Q: The target is the energy transducer TonB from Shewanella: MLKQPAMKISASELSRYWLPVSDSYQFEIDESLPAKGYVEARYLIDSEGRVHKVTFTSMTDPQWGEVVREMLAQYQYTPSAYNTKLIPVWVSNEFTLTK

The starting nanobody, numbered sequentially like the target: QVQLQESGGGSVQAGGSLTLSCAASGYTFSTYAMGWFRQAPGKENEGVAAISSSDGSTTYADSVKGRFTISRDNAKDTVYLRMNSLKPEDTAIYYCASGFFGGGFPRILQYWGQGTQVTVSS

Co-folded model of the target and the binder:
């Protein structure tokens, strides 16, 4: 869980603290999903690089929101070289999605 | 601050070639998938090509297969799009983007460049 209070950061600051482990994720593509999507999400990365507490602040369609939730559930982060203290972060991020 | 800067756009005759470059800074380029997207006037943004950070695997839109080649140089934090046999329908603003594959396609994009114009005249 948290070993210290989480710091609020922007998406542009994320790689200063936490780096994605993978660039590929699995999710279902079905015909009812709109061709394009946009989702704004806020989430916590804990001191072990795991994602928690995903909240949507904007989304063009709830189905795209569920895709982003499933994607973030697969996310694993590793600390950057700068983040020797394993500082947990709240990050707000925007996702542009396509089918 | 994250920055993606495209260059290499311009005007060319049909059948010609161009190579686009996208220089990245302000984040760890080597951990993200990279892609090229384009938007023609009055049309939606469409994916053109993408390349994985992990194994270098590539994907292409059917309309550009065999003509376009994506590559990346992690030492220079740069992604390239070599475009051959250009057609008037390739005319668009081309954008590079950073993000992730979903189901083998570049579906989740977080960082975008400002775009570079490619114009192909007959």
């Amino acid at each position: 869980m948290l070993k210290q209070p989480a710091m609020k950061i922007s998406a542009s600051e994320l790689s200063r603290y936490w780096l994605p482990v993978s660039d590929s994720y699995q999710f279902e593509i079905d015909e009812s999903l709109p061709a394009k999507g946009y989702v704004e999400a806020r989430y916590l990365i804990d001191s072990e690089g795991r994602v928690h507490k995903v909240t949507f602040t904007s989304m063009t369609d709830p189905q795209w929101g569920e895709v982003v939730r499933e994607m973030l559930a697969q996310y694993q982060y590793t600390p950057s070289a700068y983040n020797t203290k394993l500082i947990p972060v709240w990050v707000s991020n925007e996702f542009t999605l396509t089918k | 601050q994250v920055q993606l800067q495209e260059s290499g756009g311009g005007s060319v005759q049909a059948g010609g070639s161009l190579t686009l470059s996208c220089a990245a800074s302000g984040y760890t380029f080597s951990t993200y998938a990279m892609g090229w997207f384009r938007q023609a006037p009055g049309k939606e943004n469409e994916g053109v090509a993408a390349i994985s950070s992990s194994d270098g695997s590539t994907t292409y839109a059917d309309s550009v297969k065999g003509r376009f080649t994506i590559s990346r140089d992690n030492a220079k934090d740069t992604v390239y799009l070599r475009m051959n046999s250009l057609k008037p329908e390739d005319t668009a603003i081309y954008y590079c983007a950073s993000g992730f594959f979903g189901g083998g396609f570049p579906r989740i994009l977080q960082y975008w460049g400002q775009g570079t114009q490619v114009t192909v005249s007959s």

A: All structures and binding changes here are computed predictions, unconfirmed by measurement.

Q: Would ordering S52D, F101Y and L109D together give me a better predicted binder?

A: The binder's Ser52 (CDR2) hydrogen-bonds to target Asp23. In CDR3, Phe101 pairs backbones with target Asp23 and Tyr25 and touches Ser24, while Leu109 pairs with target Thr96. The prediction is a far worse binder, with no reliable pose. Two facing aspartates may repel, but no replacement is isolated.

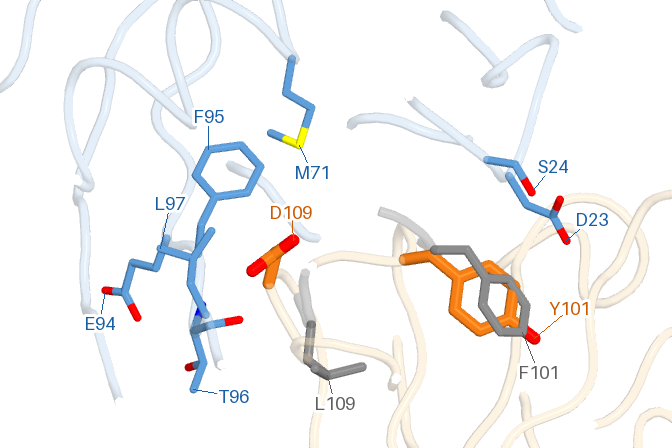
F101Y and L109D overlaid on the earlier pose near target Asp23, Ser24 and Thr96, with old side chains gray, new ones orange and target residues blue. The close-ups each come from a single predicted structure, whose polar contacts are dashed; a bond that most other predictions lack is treated as absent in the text.

Q: Would I regret F100V with L109Y?

A: The binder's Phe100 (CDR3) rests against target Pro20, Asp23, Tyr25 and Tyr75; Leu109 pairs with target Thr96. You probably would, as predicted binding gets worse. No convincing pose emerges. Valine may be too small for that patch, though the tyrosine could contribute.

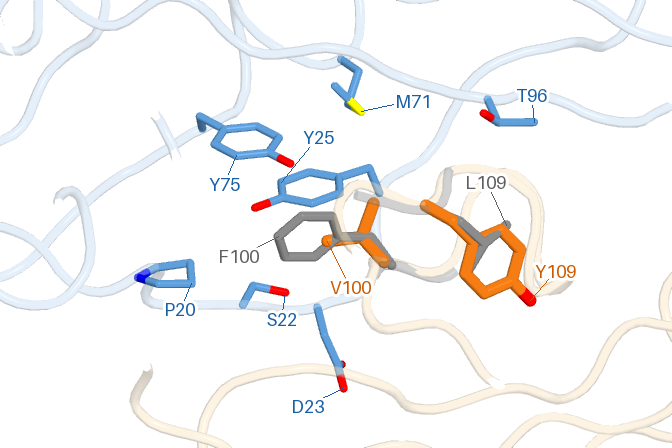
F100V and L109Y with target Pro20, Tyr75 and Thr96.

Q: How would you characterise Y32H, F100L and L109I together?

A: The binder's Tyr32 (CDR1) shares target Pro20 with Phe100, and Leu109 meets target Thr96. Predicted binding is severely impaired. The pose is uncertain, perhaps because both rings against the proline change at once.

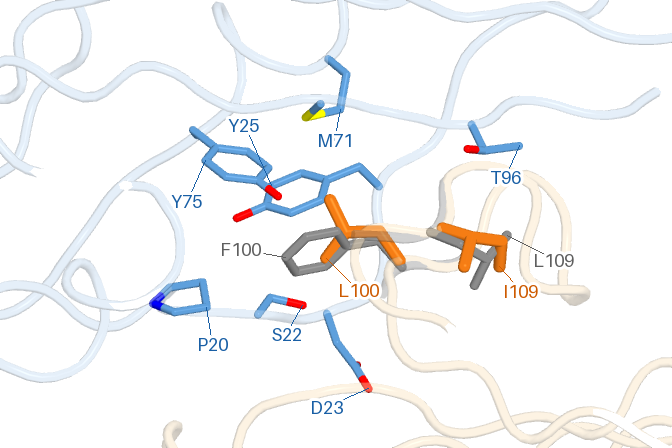
F100L and L109I with target Pro20, Tyr25 and Thr96.

Q: Would F100R alone be expected to raise or lower binding?

A: It replaces the ring lying against target Pro20, Asp23, Tyr25 and Tyr75. It is predicted to lower binding, leaving no dependable pose. A flexible, charged chain probably substitutes poorly for a flat hydrophobic face, even near an aspartate.

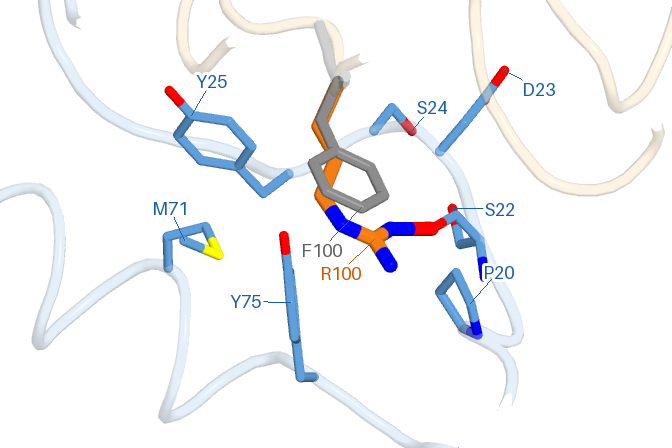
F100R with target Pro20, Asp23, Tyr25 and Tyr75.

Q: Would L109I alone give me a better predicted binder?

A: The binder's Leu109 holds target strand residue Thr96 through backbone hydrogen bonding. No, the mutant is predicted to be equivalent. Isoleucine keeps that pairing, which plausibly explains the tie, while binder Gln110 shifts its packing from target Phe95 to Asn93. The starting design remains the baseline.

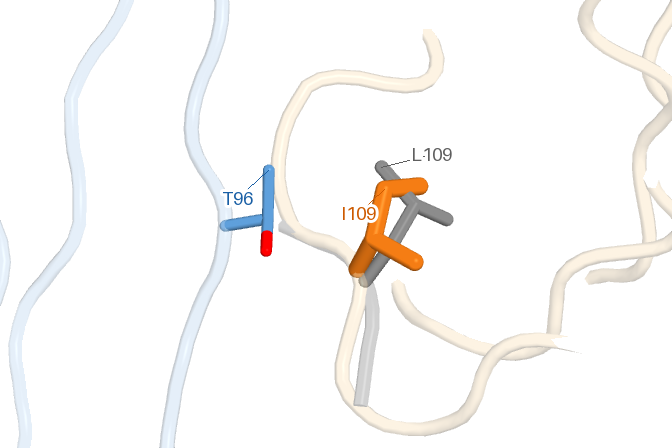
L109I with target Thr96.

Q: Is G102F something I'd regret?

A: The binder's Gly102 (CDR3) only grazes target Tyr25 and Phe27. You would probably regret it, since predicted binding gets much worse. No credible pose forms; the loop may need glycine's flexibility or lack room for a ring.

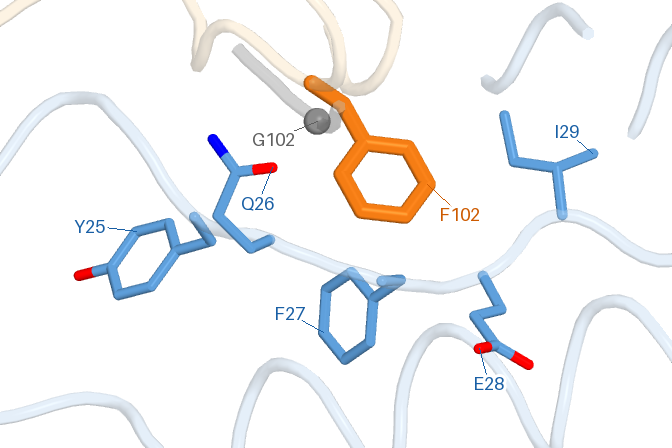
G102F with target Tyr25 and Phe27.

Q: What is the outcome of T31S, G103S and L109I?

A: The binder's Thr31 (CDR1) touches target Pro20, while Gly103 (CDR3) and Leu109 pair backbones with target Tyr25 and Thr96, respectively. Predicted binding improves, making this mutant the baseline. Ser31 and Ile109 keep their contacts, but Ser103 merely brushes target Tyr25, Gln26 and Phe27, and binder Gln110 leaves target Phe95. These contacts don't explain the gain. L109I was neutral alone, so one or both serines may be responsible.

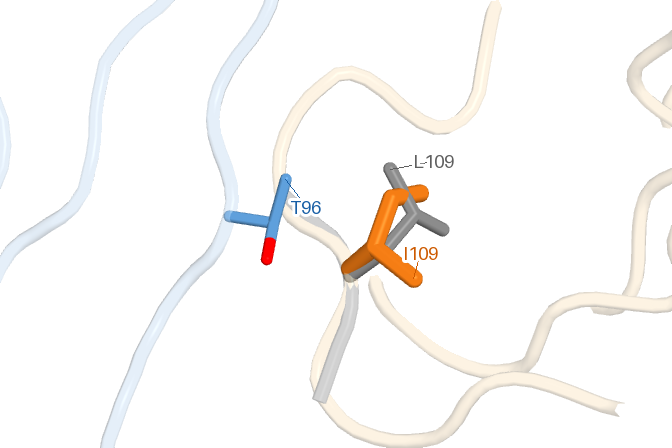
L109I with target Thr96.

Q: Would S31Y, F101Y and R107Y be expected to raise or lower binding?

A: The binder's Ser31 touches target Pro20, and Phe101 holds target Asp23, Ser24 and Tyr25. Arg107 (CDR3) lies against target Phe27 and Ile29 and bonds to the backbones of Thr98 and Lys99. The mutant is expected to bind less well. Tyr31 adds target Leu19, but Tyr101 keeps only the Asp23 bond and Tyr107 only target Thr98. Those CDR3 losses may outweigh the new contacts.

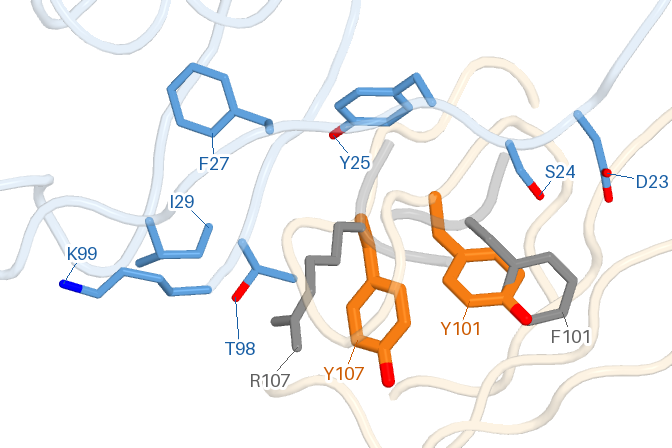
R107Y and F101Y with target Asp23, Tyr25, Phe27 and Thr98.

Q: Would ordering F105W give me a better predicted binder?

A: The binder's Phe105 (CDR3) has no lasting target contact. Yes, a better binder is predicted, and it becomes the baseline. Tryptophan just skims target Lys99, too little to explain the gain; it might support the loop's shape.

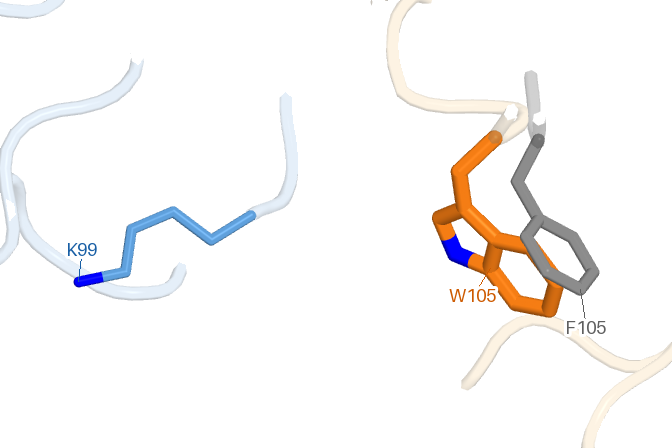
F105W with target Lys99.

Q: Would I regret I108D with Q110L?

A: In CDR3, the binder's Ile108 nestles among target Phe27, Met71, Phe95 and Leu97, and Gln110 hydrogen-bonds to target Asn93. You probably would, as predicted binding falls sharply. Asp108 bonds to target Tyr75 but loses Phe27 and Leu97, while Leu110 trades target Asn93 for Phe95. Placing a charge in a hydrophobic pocket is the likely cost, though it isn't isolated.

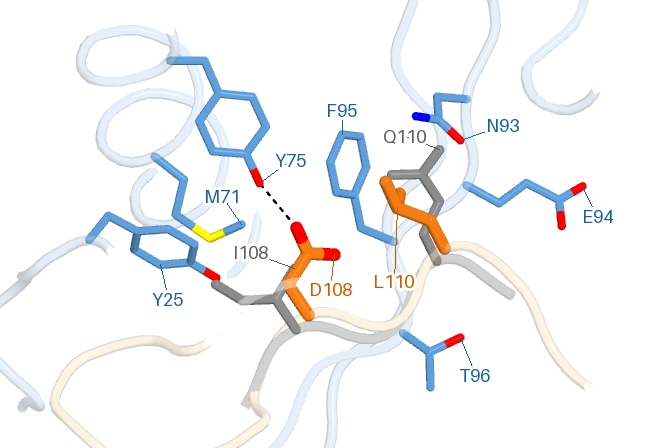
I108D and Q110L with target Met71, Tyr75, Asn93 and Phe95.

Q: How does G26P with Y111L fare?

A: The binder's Gly26 (CDR1) grazes target Ser12, and Tyr111 (CDR3) bonds to the backbone of target Ala11. Predicted binding improves, giving a new baseline. Neither new residue keeps steady contact. Binder Tyr27 gains target Leu19 and Ser80, and Ser31 gains Leu19, while binder Val2 and Thr28 lose their contacts. CDR1 seems to settle differently, perhaps stiffened by proline, but either replacement could be responsible.

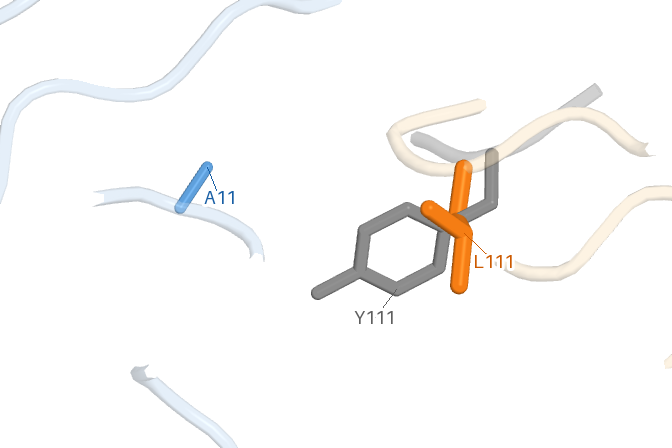
Y111L with target Ala11.

Q: Is G99A with F100R predicted to raise or lower binding?

A: The binder's Gly99 (CDR3) brushes target Asp23, and Phe100 covers target Pro20, Asp23 and Tyr75. Predicted binding drops greatly. Ala99 makes no steady contact. Arg100 bonds to target Tyr75 and Tyr77 but loses Pro20, and CDR1 sheds some packing. The new hydrogen bonds apparently cannot replace the ring, though alanine may also hurt.

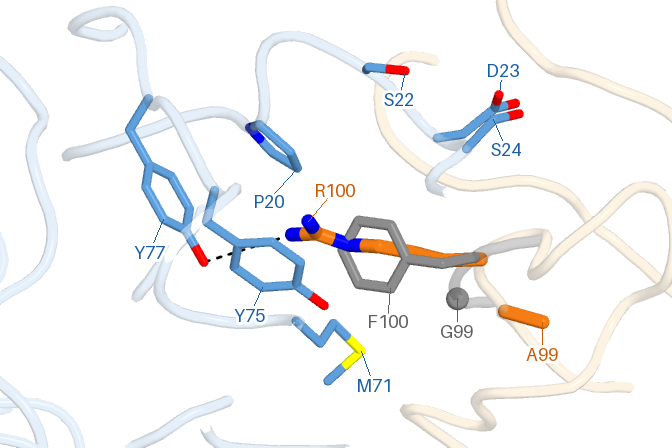
F100R and G99A with target Pro20, Asp23, Tyr75 and Tyr77.

Q: Would I109K give me a better predicted binder?

A: The binder's Ile109 pairs backbones with target Thr96. No, a far worse one is predicted, without a trustworthy pose. Backbone contact alone doesn't explain this; the hydrophobic side chain may help hold CDR3 in shape.

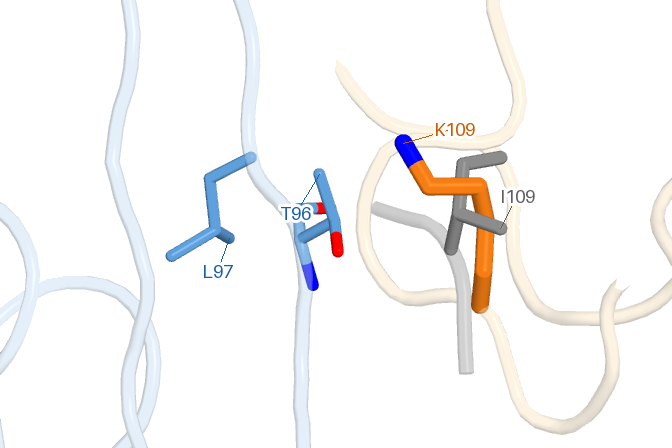
I109K overlaid on the earlier pose near target Thr96 and Leu97.

Q: Would I regret S103G with R107I?

A: In this baseline, the binder's Ser103 hydrogen-bonds to target Tyr25, Gln26 and Phe27. Arg107 lies along target Phe27, Ile29 and Thr98 and bonds to the Thr98 and Lys99 backbones. You probably would, because predicted binding gets far worse. Gly103 loses steady contact, and Ile107 keeps much of the packing but drops the bond to target Lys99. Lost hydrogen bonds at either position could account for it.

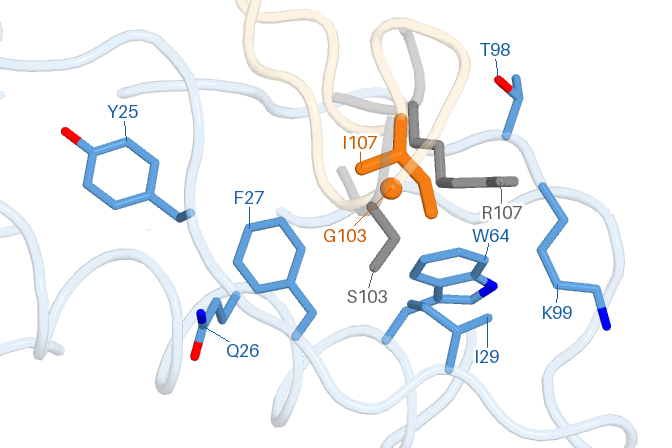
R107I and S103G with target Tyr25, Gln26, Phe27 and Lys99.

Q: How would you characterise A33N?

A: The binder's Ala33 (CDR1) sits against target Asp23. Predicted binding is badly impaired, and no clear pose remains. Asparagine probably crowds an aspartate already enclosed by binder Ser52, Ser53 and Phe100.

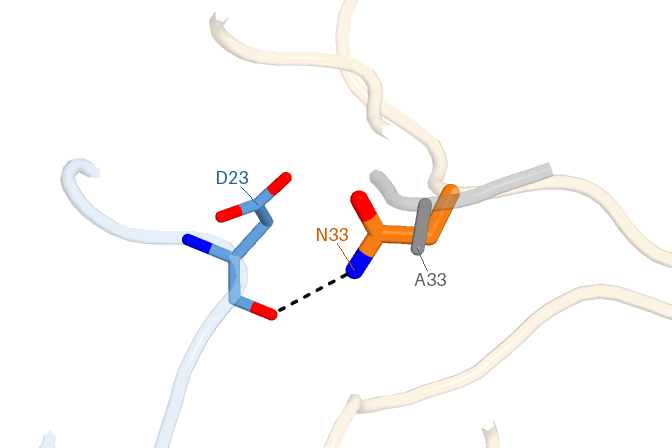
A33N with target Asp23.

Q: Would S53P with F100R be expected to raise or lower binding?

A: The binder's Ser53 (CDR2) bonds to target Asp23 through backbone and side chain, and Phe100 covers target Pro20, Asp23 and Tyr75. A steep drop is expected, with no reliable pose. Proline can donate neither hydrogen bond, which probably compounds the loss of the ring.

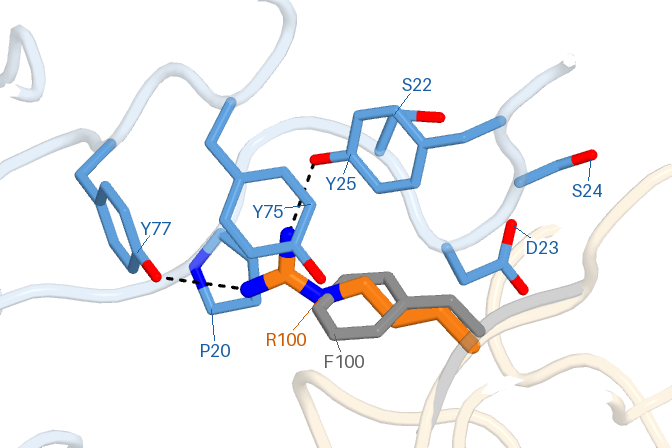
F100R with target Pro20, Asp23 and Tyr75.

Q: Which design is best overall?

A: The baseline carrying G26P, T31S, G103S, F105W, L109I and Y111L is predicted to bind far better than the start, with a confidently modelled interface: QVQLQESGGGSVQAGGSLTLSCAASPYTFSSYAMGWFRQAPGKENEGVAAISSSDGSTTYADSVKGRFTISRDNAKDTVYLRMNSLKPEDTAIYYCASGFFGSGWPRIIQLWGQGTQVTVSS

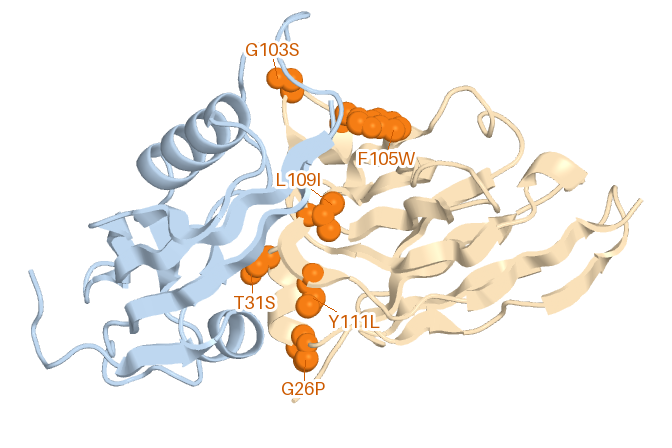
The final complex, with the target pale blue, the binder pale orange and side chains that differ from the start as orange spheres.

Q: What does this target want from a binder?

A: The predictions favor surrounding target Asp23 with small residues: alanine at binder position 33 and hydrogen-bonding serines at 52 and 53. Target Leu19 and Pro20 suit packing from binder Tyr27, Ser31 and Tyr32, with Phe100 spanning target Pro20 and Tyr75.

They also favor a CDR3 that pairs backbones in two places: binder Phe101 and Ser103 along target Asp23 to Tyr25, and Arg107 and Ile109 along target Thr96 to Thr98. Keep binder 108 hydrophobic against target Met71 and Leu97, leucine or isoleucine at 109, and tryptophan at 105.

Avoid bulk at binder 33 and 102, losing the ring at 100, and charge at 109. Acids at 52 or 108, proline at 53 and replacing Arg107 also look unfavorable, though those appear only in combined mutants.